Client: My target is an ArsR family transcriptional regulator from Archaeoglobi, possibly one domain of it: MSKWEEFSHSIDSSREYHERYHRALNNPKRREILKLLASGLSEDEIIRKLGLSRAEFDYHIQILIQGFCLERKDGRLVLTKEGNIINYL

The starting antibody Fv is: VH: EVQLQQSGAELVKPGASVKLSCTASGFTFIGDEFHWVKQRPEQGLEWIGRIIPSYGSTKYDPKFQGKATITADTSSNTAYLQLSSLTSEDTAVYYCARGDNLDYWGQGTTLTVSS VL: DIVLTQSQKFMSTSVGDRVSVTCKASQNIYDELAWYQQKPGQSPKALIYSADTRASGVPDRFTGSGSGTDFTLTISNVQSEDLAEYFCQQNVIDPLTFGGGTKLEIK

Here is the predicted structure of the unmutated complex.
């Protein structure tokens, strides 16, 4: 069971879902990460382009995953439908 | 552009309650949250809490649990800060601010609690 | 709670100088640090967010730097209107917390 699935069984998913999604997108670096992923850049290319350390990148990725914008599938970052709306901003 | 207009100065007696308001014009797509911040000369800036009006969710600094109640009216784009059981320690300037980064600040409301 | 320490409570400088205001966090806050300017009698105004990103309308003489626990706001070519108190603030863990402030005096 993924951490997301485990978490959603234990909390009012409607309110918690929206709060986590809101936090994930309410940061310009996280929005840019999603845009660059949607454009096909690799993790390393994004880190270099944004001038992030690996620790900062991993932190922002964790927030984006907790906000349902990204998933890790077999070690790769996968943009979810929820994360692919950044172009509307 | 986002502007935050706060309610006027208040002079109240100890033990009373007060409700301060903050009305926003304009929104960022994602910056739909209101924060309340207390400022006293010797204590600096203290975050009271926030509300995300579209979801009705609130979060408070534990120091203000039971003292402060944050509400919002989404139809008027207005957030409120209610302070109860007022004491001299509540005398301060209260600011509202918007966005996760606190990008926009209101002009402040001076609350004086005087016997 | 994350404690933000601005070790210089008061600083004095002259027009045209370069000054640096420091902020130290009690634990790793990555790049989630903002800087605010509060001029006498006014509300705070956002200067820098995400450690190094200028808010809209902020002159480029204001630059932010740092990551992790040590952060700096640098004001180049100081102007008389930069007379203000400067605060750092973190947004990693609730409650949001502010530094104690640094008052900048212009000679």
């Amino acid at each position: 069971m993924s951490k997301w699935e485990e978490f959603s069984h234990s909390i009012d998913s409607s309110r918690e879902y929206h709060e986590r999604y809101h936090r994930a997108l309410n940061n310009p670096k996280r929005r840019e990460i999603l845009k660059l992923l949607a454009s096909g850049l690799s993790e390393d290319e994004i880190i270099r382009k944004l001038g992030l350390s690996r620790a900062e990148f991993d932190y922002h990725i964790q927030i984006l995953i907790q906000g349902f914008c990204l998933e890790r599938k077999d070690g790769r970052l996968v943009l979810t439908k929820e994360g692919n709306i950044i172009n509307y901003l | 552009e986002v502007q935050l207009q706060q309610s006027g100065a208040e002079l109240v007696k100890p033990g009373a309650s007060v409700k301060l308001s903050c009305t926003a014009s304009g929104f960022t797509f994602i910056g739909d949250e209101f924060h309340w911040v207390k400022q006293r000369p010797e204590q600096g800036l203290e975050w009271i809490g926030r509300i995300i009006p579209s979801y009705g969710s609130t979060k408070y600094d534990p120091k203000f649990q039971g003292k402060a109640t944050i509400t919002a009216d989404t139809s008027s784009n207005t957030a409120y800060l209610q302070l109860s059981s007022l004491t001299s320690e509540d005398t301060a300037v209260y600011y509202c601010a918007r966005g996760d980064n606190l990008d926009y600040w209101g002009q402040g409301t001076t609350l004086t609690v005087s016997s | 709670d994350i404690v933000l320490t601005q070790s210089q409570k008061f600083m004095s400088t002259s027009v045209g100088d370069r000054v640096s205001v420091t902020c130290k966090a009690s634990q790793n806050i990555y790049d989630e640090l903002a800087w605010y300017q509060q001029k006498p009698g006014q509300s705070p105004k956002a200067l820098i967010y995400s450690a190094d990103t200028r808010a809209s309308g902020v002159p480029d003489r204001f630059t932010g730097s740092g990551s992790g626990t040590d952060f700096t706001l640098t004001i180049s070519n100081v102007q008389s209107e930069d007379l203000a108190e400067y605060f750092c603030q973190q947004n990693v863990i609730d409650p949001l917390t502010f530094g104690g402030g640094t008052k900048l005096e212009i000679k």

How does it sit?

Consultant: The structures and outcomes here are all model predictions, untested by experiment. Numbering is sequential along each chain; antibody residues are marked heavy or light, and the rest are the target's.

The heavy chain lies along the helix bearing His18, Glu19 and His22, and reaches Asn26. The light chain covers Pro28, the basic Lys29 and Arg30, and the helix bearing Glu56, Tyr59 and His60.

Client: True or false: heavy F29Y with light Y30H and D31S changes binding very little.

Consultant: False; predicted binding deteriorates. In CDR-L1, light Asp31 forms a salt bridge with Lys29 and a hydrogen bond to His60, and the short, neutral serine makes neither. Light His30 adds a hydrogen bond to Glu56, while heavy residue 29 moves from Leu89 to His22. Losing the carboxylate is a plausible cause, though the mutations come together.

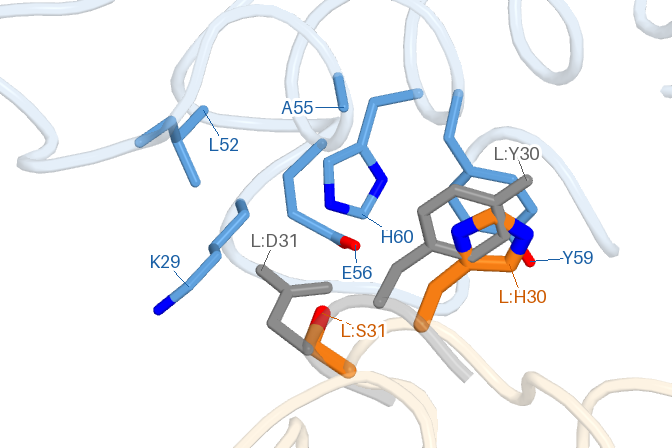
Light D31S and Y30H near Lys29, Glu56, Tyr59 and His60, with old side chains gray, new ones orange and target residues blue. Only one of the repeated predictions is pictured each time, with dashes for its possible hydrogen bonds; only those that persist from model to model count as bonds in the text.

Client: What do heavy D32G and S57G do to affinity?

Consultant: They raise it, in the prediction. Heavy residue 32, in CDR-H1, only grazes His22 either way, and heavy Gly57, in CDR-H2, gives up the serine's contacts with Arg15 and Glu19. However, the heavy Gly31 backbone now hydrogen-bonds to His22, and light Glu32 gains a salt bridge with Arg23. The flexible glycines may let the loops settle better. This becomes the parent sequence.

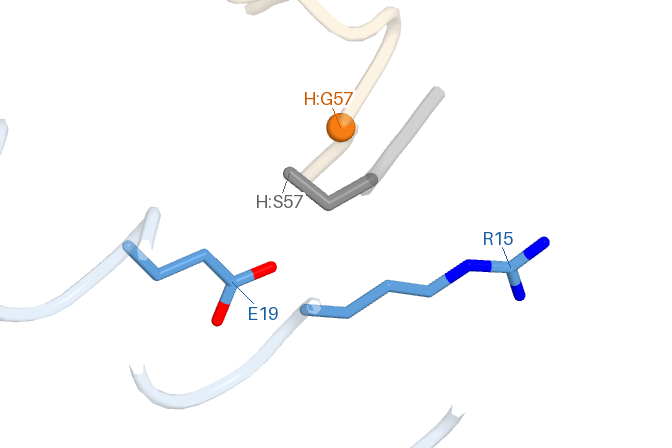
Heavy S57G beside Arg15 and Glu19.

Client: Does the mutant with heavy Y55T and D100E bind less or more avidly than the parent sequence?

Consultant: Much less avidly, by prediction. In CDR-H3, heavy Asp100 pairs with Arg31 and touches Asn26 and Pro28; glutamate keeps only Asn26, suggesting that reach matters as well as charge. In CDR-H2, heavy Thr55 trades the tyrosine's Glu19 contact for Arg15, and may share the blame.

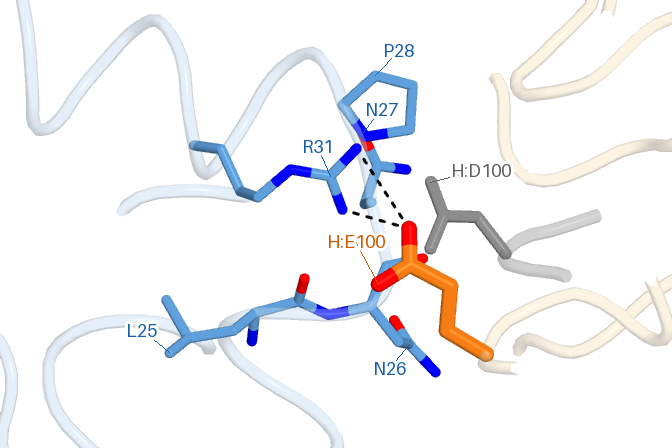
Heavy D100E near Asn26, Pro28 and Arg31.

Client: How do heavy Y55L and light N91E affect the thermodynamic favourability of binding?

Consultant: It is predicted to go down. Heavy Leu55 holds on to His18 but loses Glu19. Light Glu91, in CDR-L3, scarcely reaches Arg23, like the asparagine before it, so its charge finds no partner. The salt bridge from light Glu32 to Arg23 also disappears.

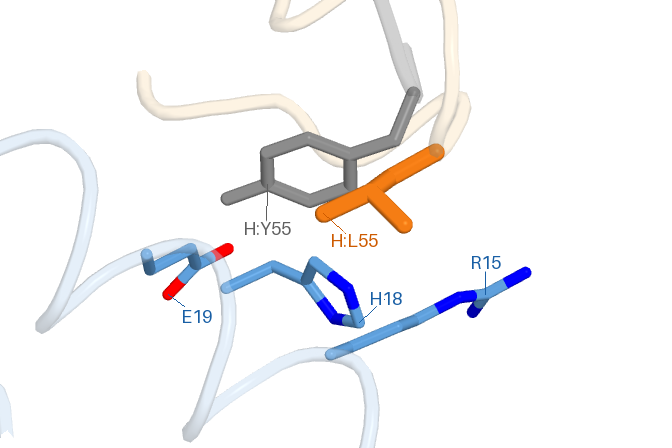
Heavy Y55L beside Arg15, His18 and Glu19.

Client: How does heavy Y55E with light T53Y and V92F compare with the parent sequence?

Consultant: It outperforms it in predicted affinity, and all three mutations carry forward. In CDR-L2, light Tyr53 rests on Pro28, where threonine had no steady contact. Light Phe92, in CDR-L3, keeps the backbone hydrogen bond to Arg23 and adds packing against Tyr59. Aromatic rings suit both proline and tyrosine surfaces, which may explain the gain. Heavy Glu55 retains only His18, and heavy Glu33 lets go of His22.

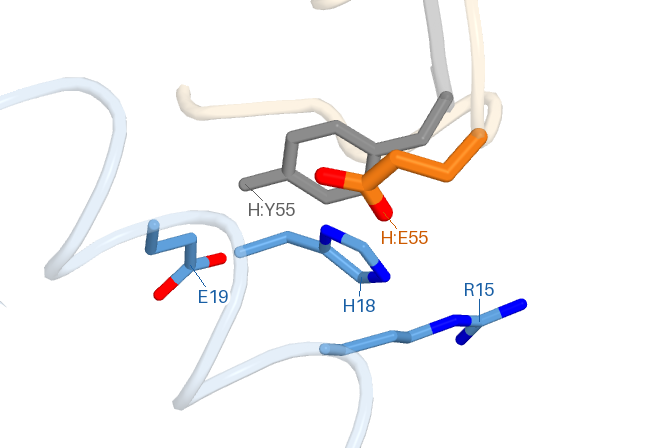
Heavy Y55E beside Arg15, His18 and Glu19.

Client: True or false: light Y53H and F92I leave binding about the same.

Consultant: False; modelled binding weakens. Light His53 still meets Pro28, and light Ile92 still meets Arg23 and Tyr59, but smaller side chains probably cover them less well. Light Asp31 also loses its packing against Glu56 and His60.

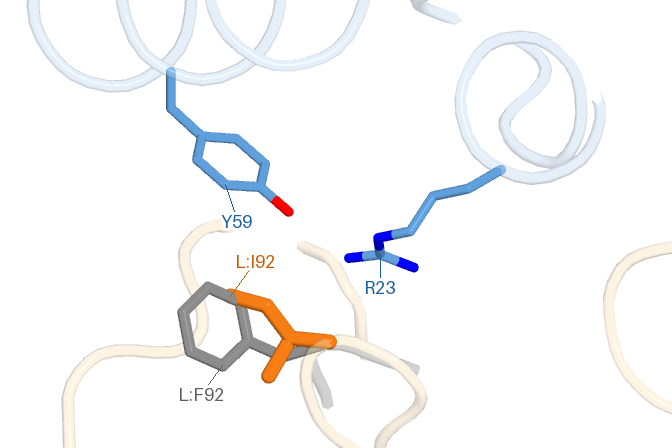
Light F92I beside Arg23 and Tyr59.

Client: What happens to affinity with heavy E55R and light N91Y?

Consultant: Predicted affinity drops sharply. Heavy Arg55 stays on His18 and gains a hydrogen bond to Ser14. In the parent sequence, light Asn91 makes a backbone hydrogen bond to Arg23; tyrosine loses it and merely brushes Arg23, Asn26 and Asn27. The ring may be too bulky here, though the charge reversal at heavy 55 could also contribute.

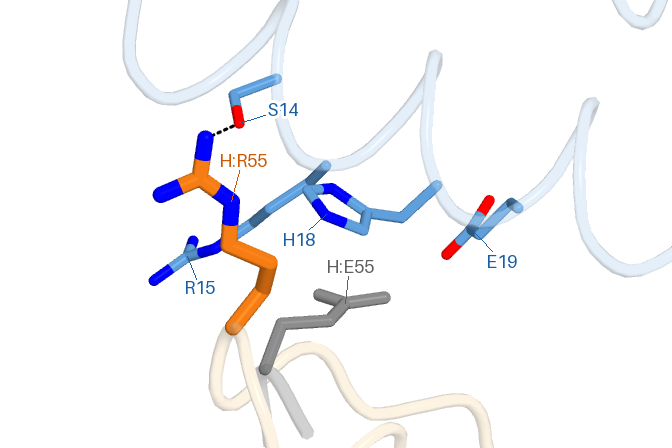
Heavy E55R near Ser14, Arg15, His18 and Glu19.

Client: Does light D31Q alone bind less or more avidly?

Consultant: Far less avidly, the model says. Glutamine touches Lys29 and Glu56 but makes neither the salt bridge nor the hydrogen bond to His60. This single mutation shows the aspartate's value: its short, charged side chain apparently serves both partners well enough to outweigh sitting near the negative Glu56.

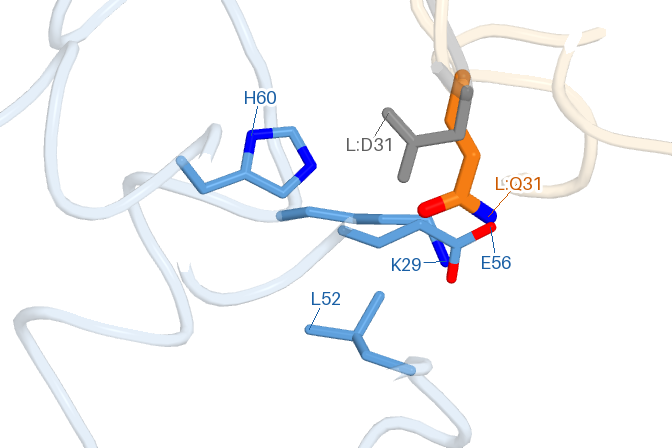
Light D31Q among Lys29, Glu56 and His60.

Client: How is the favourability of binding affected by heavy N101D and light D52I?

Consultant: It falls steeply in the prediction. In CDR-L2, light Asp52 supplies another salt bridge to Lys29, and isoleucine offers that amine no polar partner. Heavy Asn101, in CDR-H3, lightly borders Asn26 through Pro28 and Arg31; aspartate skims only Asn26, forming no bridge to Arg31. Either mutation could be responsible.

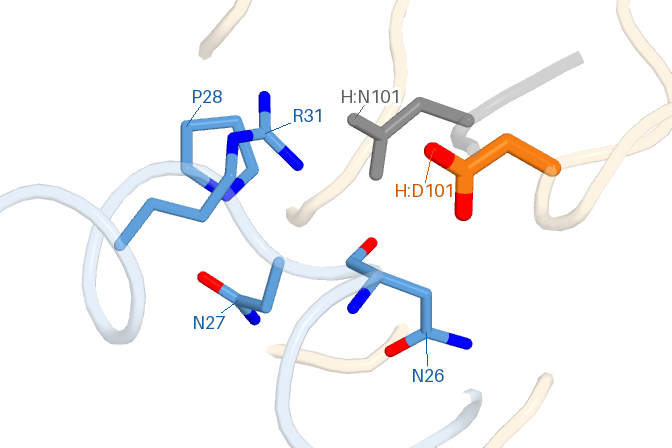
Heavy N101D near Asn26, Asn27, Pro28 and Arg31.

Client: How does light Y49V compare with the parent sequence?

Consultant: Its predicted affinity is higher, so it is kept. This framework position sits against Pro28 as either tyrosine or valine, and the only new contact is a distant hydrogen bond from heavy Glu55 to Ser14. The contacts don't really explain the gain; perhaps valine leaves more room with light Tyr53 on the same proline.

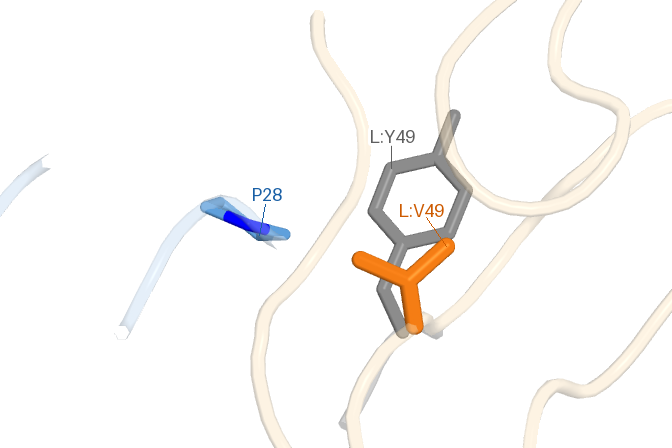
Light Y49V beside Pro28.

Client: True or false: heavy E33A with light D52N makes little difference.

Consultant: False; predicted binding improves, and both mutations join the parent sequence. In CDR-H1, heavy Glu33 now hardly touches His22, whereas the small alanine nestles against it. Heavy Arg50 gains a salt bridge with Glu19, and heavy Lys59 also reaches that residue, perhaps helped by the removal of a nearby acid. Light Asn52 replaces the Lys29 salt bridge with a hydrogen bond, so a neutral polar partner seems enough there.

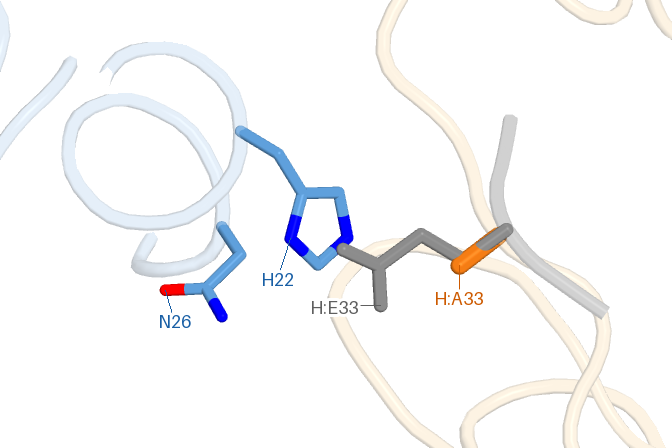
Heavy E33A beside His22 and Asn26.

Client: What do heavy G31Y, I52K and E55S do to affinity?

Consultant: They reduce it, as modelled. Heavy Tyr31, in CDR-H1, finds a new contact at Tyr88. But in CDR-H2, heavy Lys52 touches only His22 where isoleucine also covered Glu19, and heavy Ser55 loses the hydrogen bond to Ser14. Those losses along the helix may outweigh the gain.

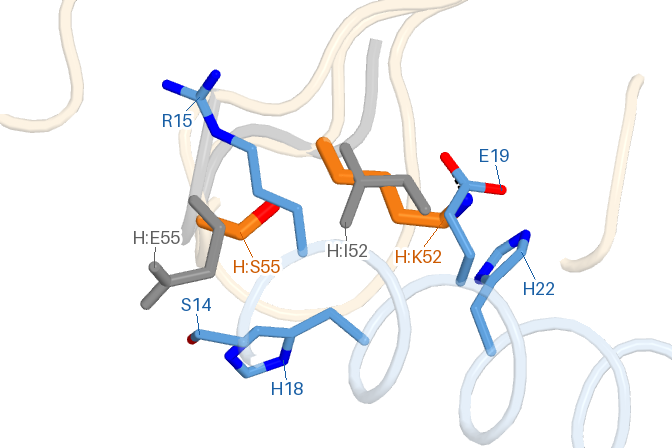
Heavy I52K and E55S along Ser14, His18, Glu19 and His22.

Client: Does the mutant with light D31E and Y53D bind less or more avidly?

Consultant: It is expected to bind far less avidly, and the model cannot place it reliably, so the new contacts are unknown. Glutamate lengthens the side chain serving Lys29 and His60, while aspartate swaps the ring on Pro28 for a charge. Either could plausibly unsettle the interface.

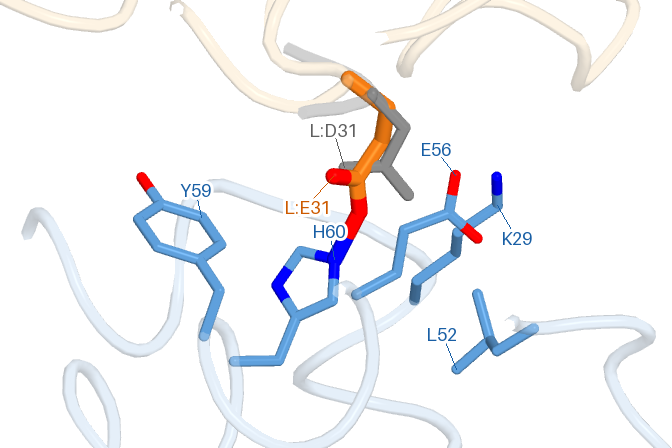
Light D31E near Lys29, Glu56 and His60.

Client: How favourable is binding with heavy D100S plus light S50N and Y53M?

Consultant: Much less favourable, by prediction, and the antibody shifts on the target. Heavy Ser100 keeps Asn26 but cannot form the salt bridge with Arg31. In CDR-L2, light Asn50 lacks the serine's hydrogen bond to Asn27. Light Met53 moves from Pro28 to Lys29, and light Val49 leaves the proline too. Several anchors go at once, so none can be singled out.

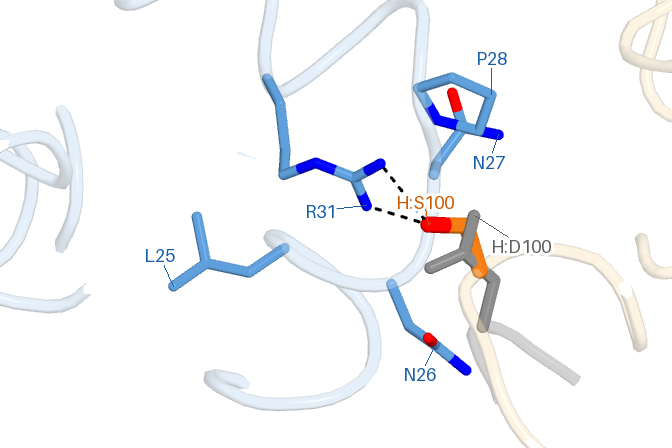
Heavy D100S near Asn26, Pro28 and Arg31.

Client: How does the mutant with light Y53K and N91Y compare?

Consultant: It falls far short of the parent sequence in predicted affinity. Light Lys53 still touches Pro28, but brings a positive charge toward a basic patch. Light Tyr91 again loses the backbone hydrogen bond to Arg23, and light Asp31 again slips off Glu56. That repetition casts suspicion on the tyrosine, though it never appears alone.

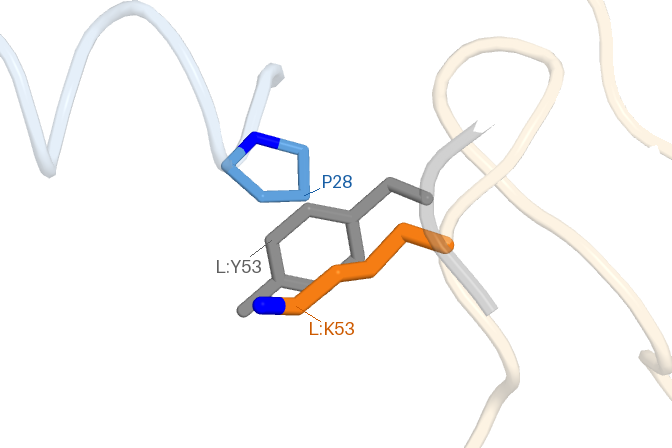
Light Y53K beside Pro28.

Client: Which design is best overall?

Consultant: The one with heavy D32G, E33A, Y55E and S57G, and light Y49V, D52N, T53Y and V92F. It is predicted to bind far better than the start, with a confidently modelled interface: VH: EVQLQQSGAELVKPGASVKLSCTASGFTFIGGAFHWVKQRPEQGLEWIGRIIPSEGGTKYDPKFQGKATITADTSSNTAYLQLSSLTSEDTAVYYCARGDNLDYWGQGTTLTVSS VL: DIVLTQSQKFMSTSVGDRVSVTCKASQNIYDELAWYQQKPGQSPKALIVSANYRASGVPDRFTGSGSGTDFTLTISNVQSEDLAEYFCQQNFIDPLTFGGGTKLEIK

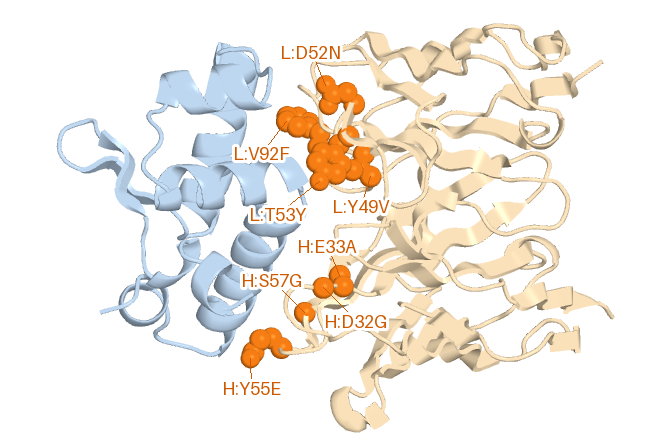
The final complex, with the target pale blue, the antibody pale orange and side chains that differ from the start as orange spheres.

Client: So what does this target want from a binder?

Consultant: The predictions favour well-placed acids against its basic residues: aspartate at light 31 for Lys29 and His60, glutamate at light 32 for Arg23 and Arg30, and aspartate at heavy 100 for Arg31. They favour small polar side chains at light 50, 52 and 91, aromatics at light 53 and 92 over Pro28 and Tyr59, and valine at light 49. Along the His22 helix, they favour alanine at heavy 33, isoleucine at heavy 52, glutamate at heavy 55 and arginine at heavy 50 opposite Glu19, with glycines at heavy 32 and 57.

They argue against neutralizing or lengthening the two aspartates, putting bulk at light 91, giving up the ring at light 53, or making light 52 hydrophobic. Only the preferences at light 31 and 49 rest on single mutations; the others are inferred from combined changes or modelled contacts.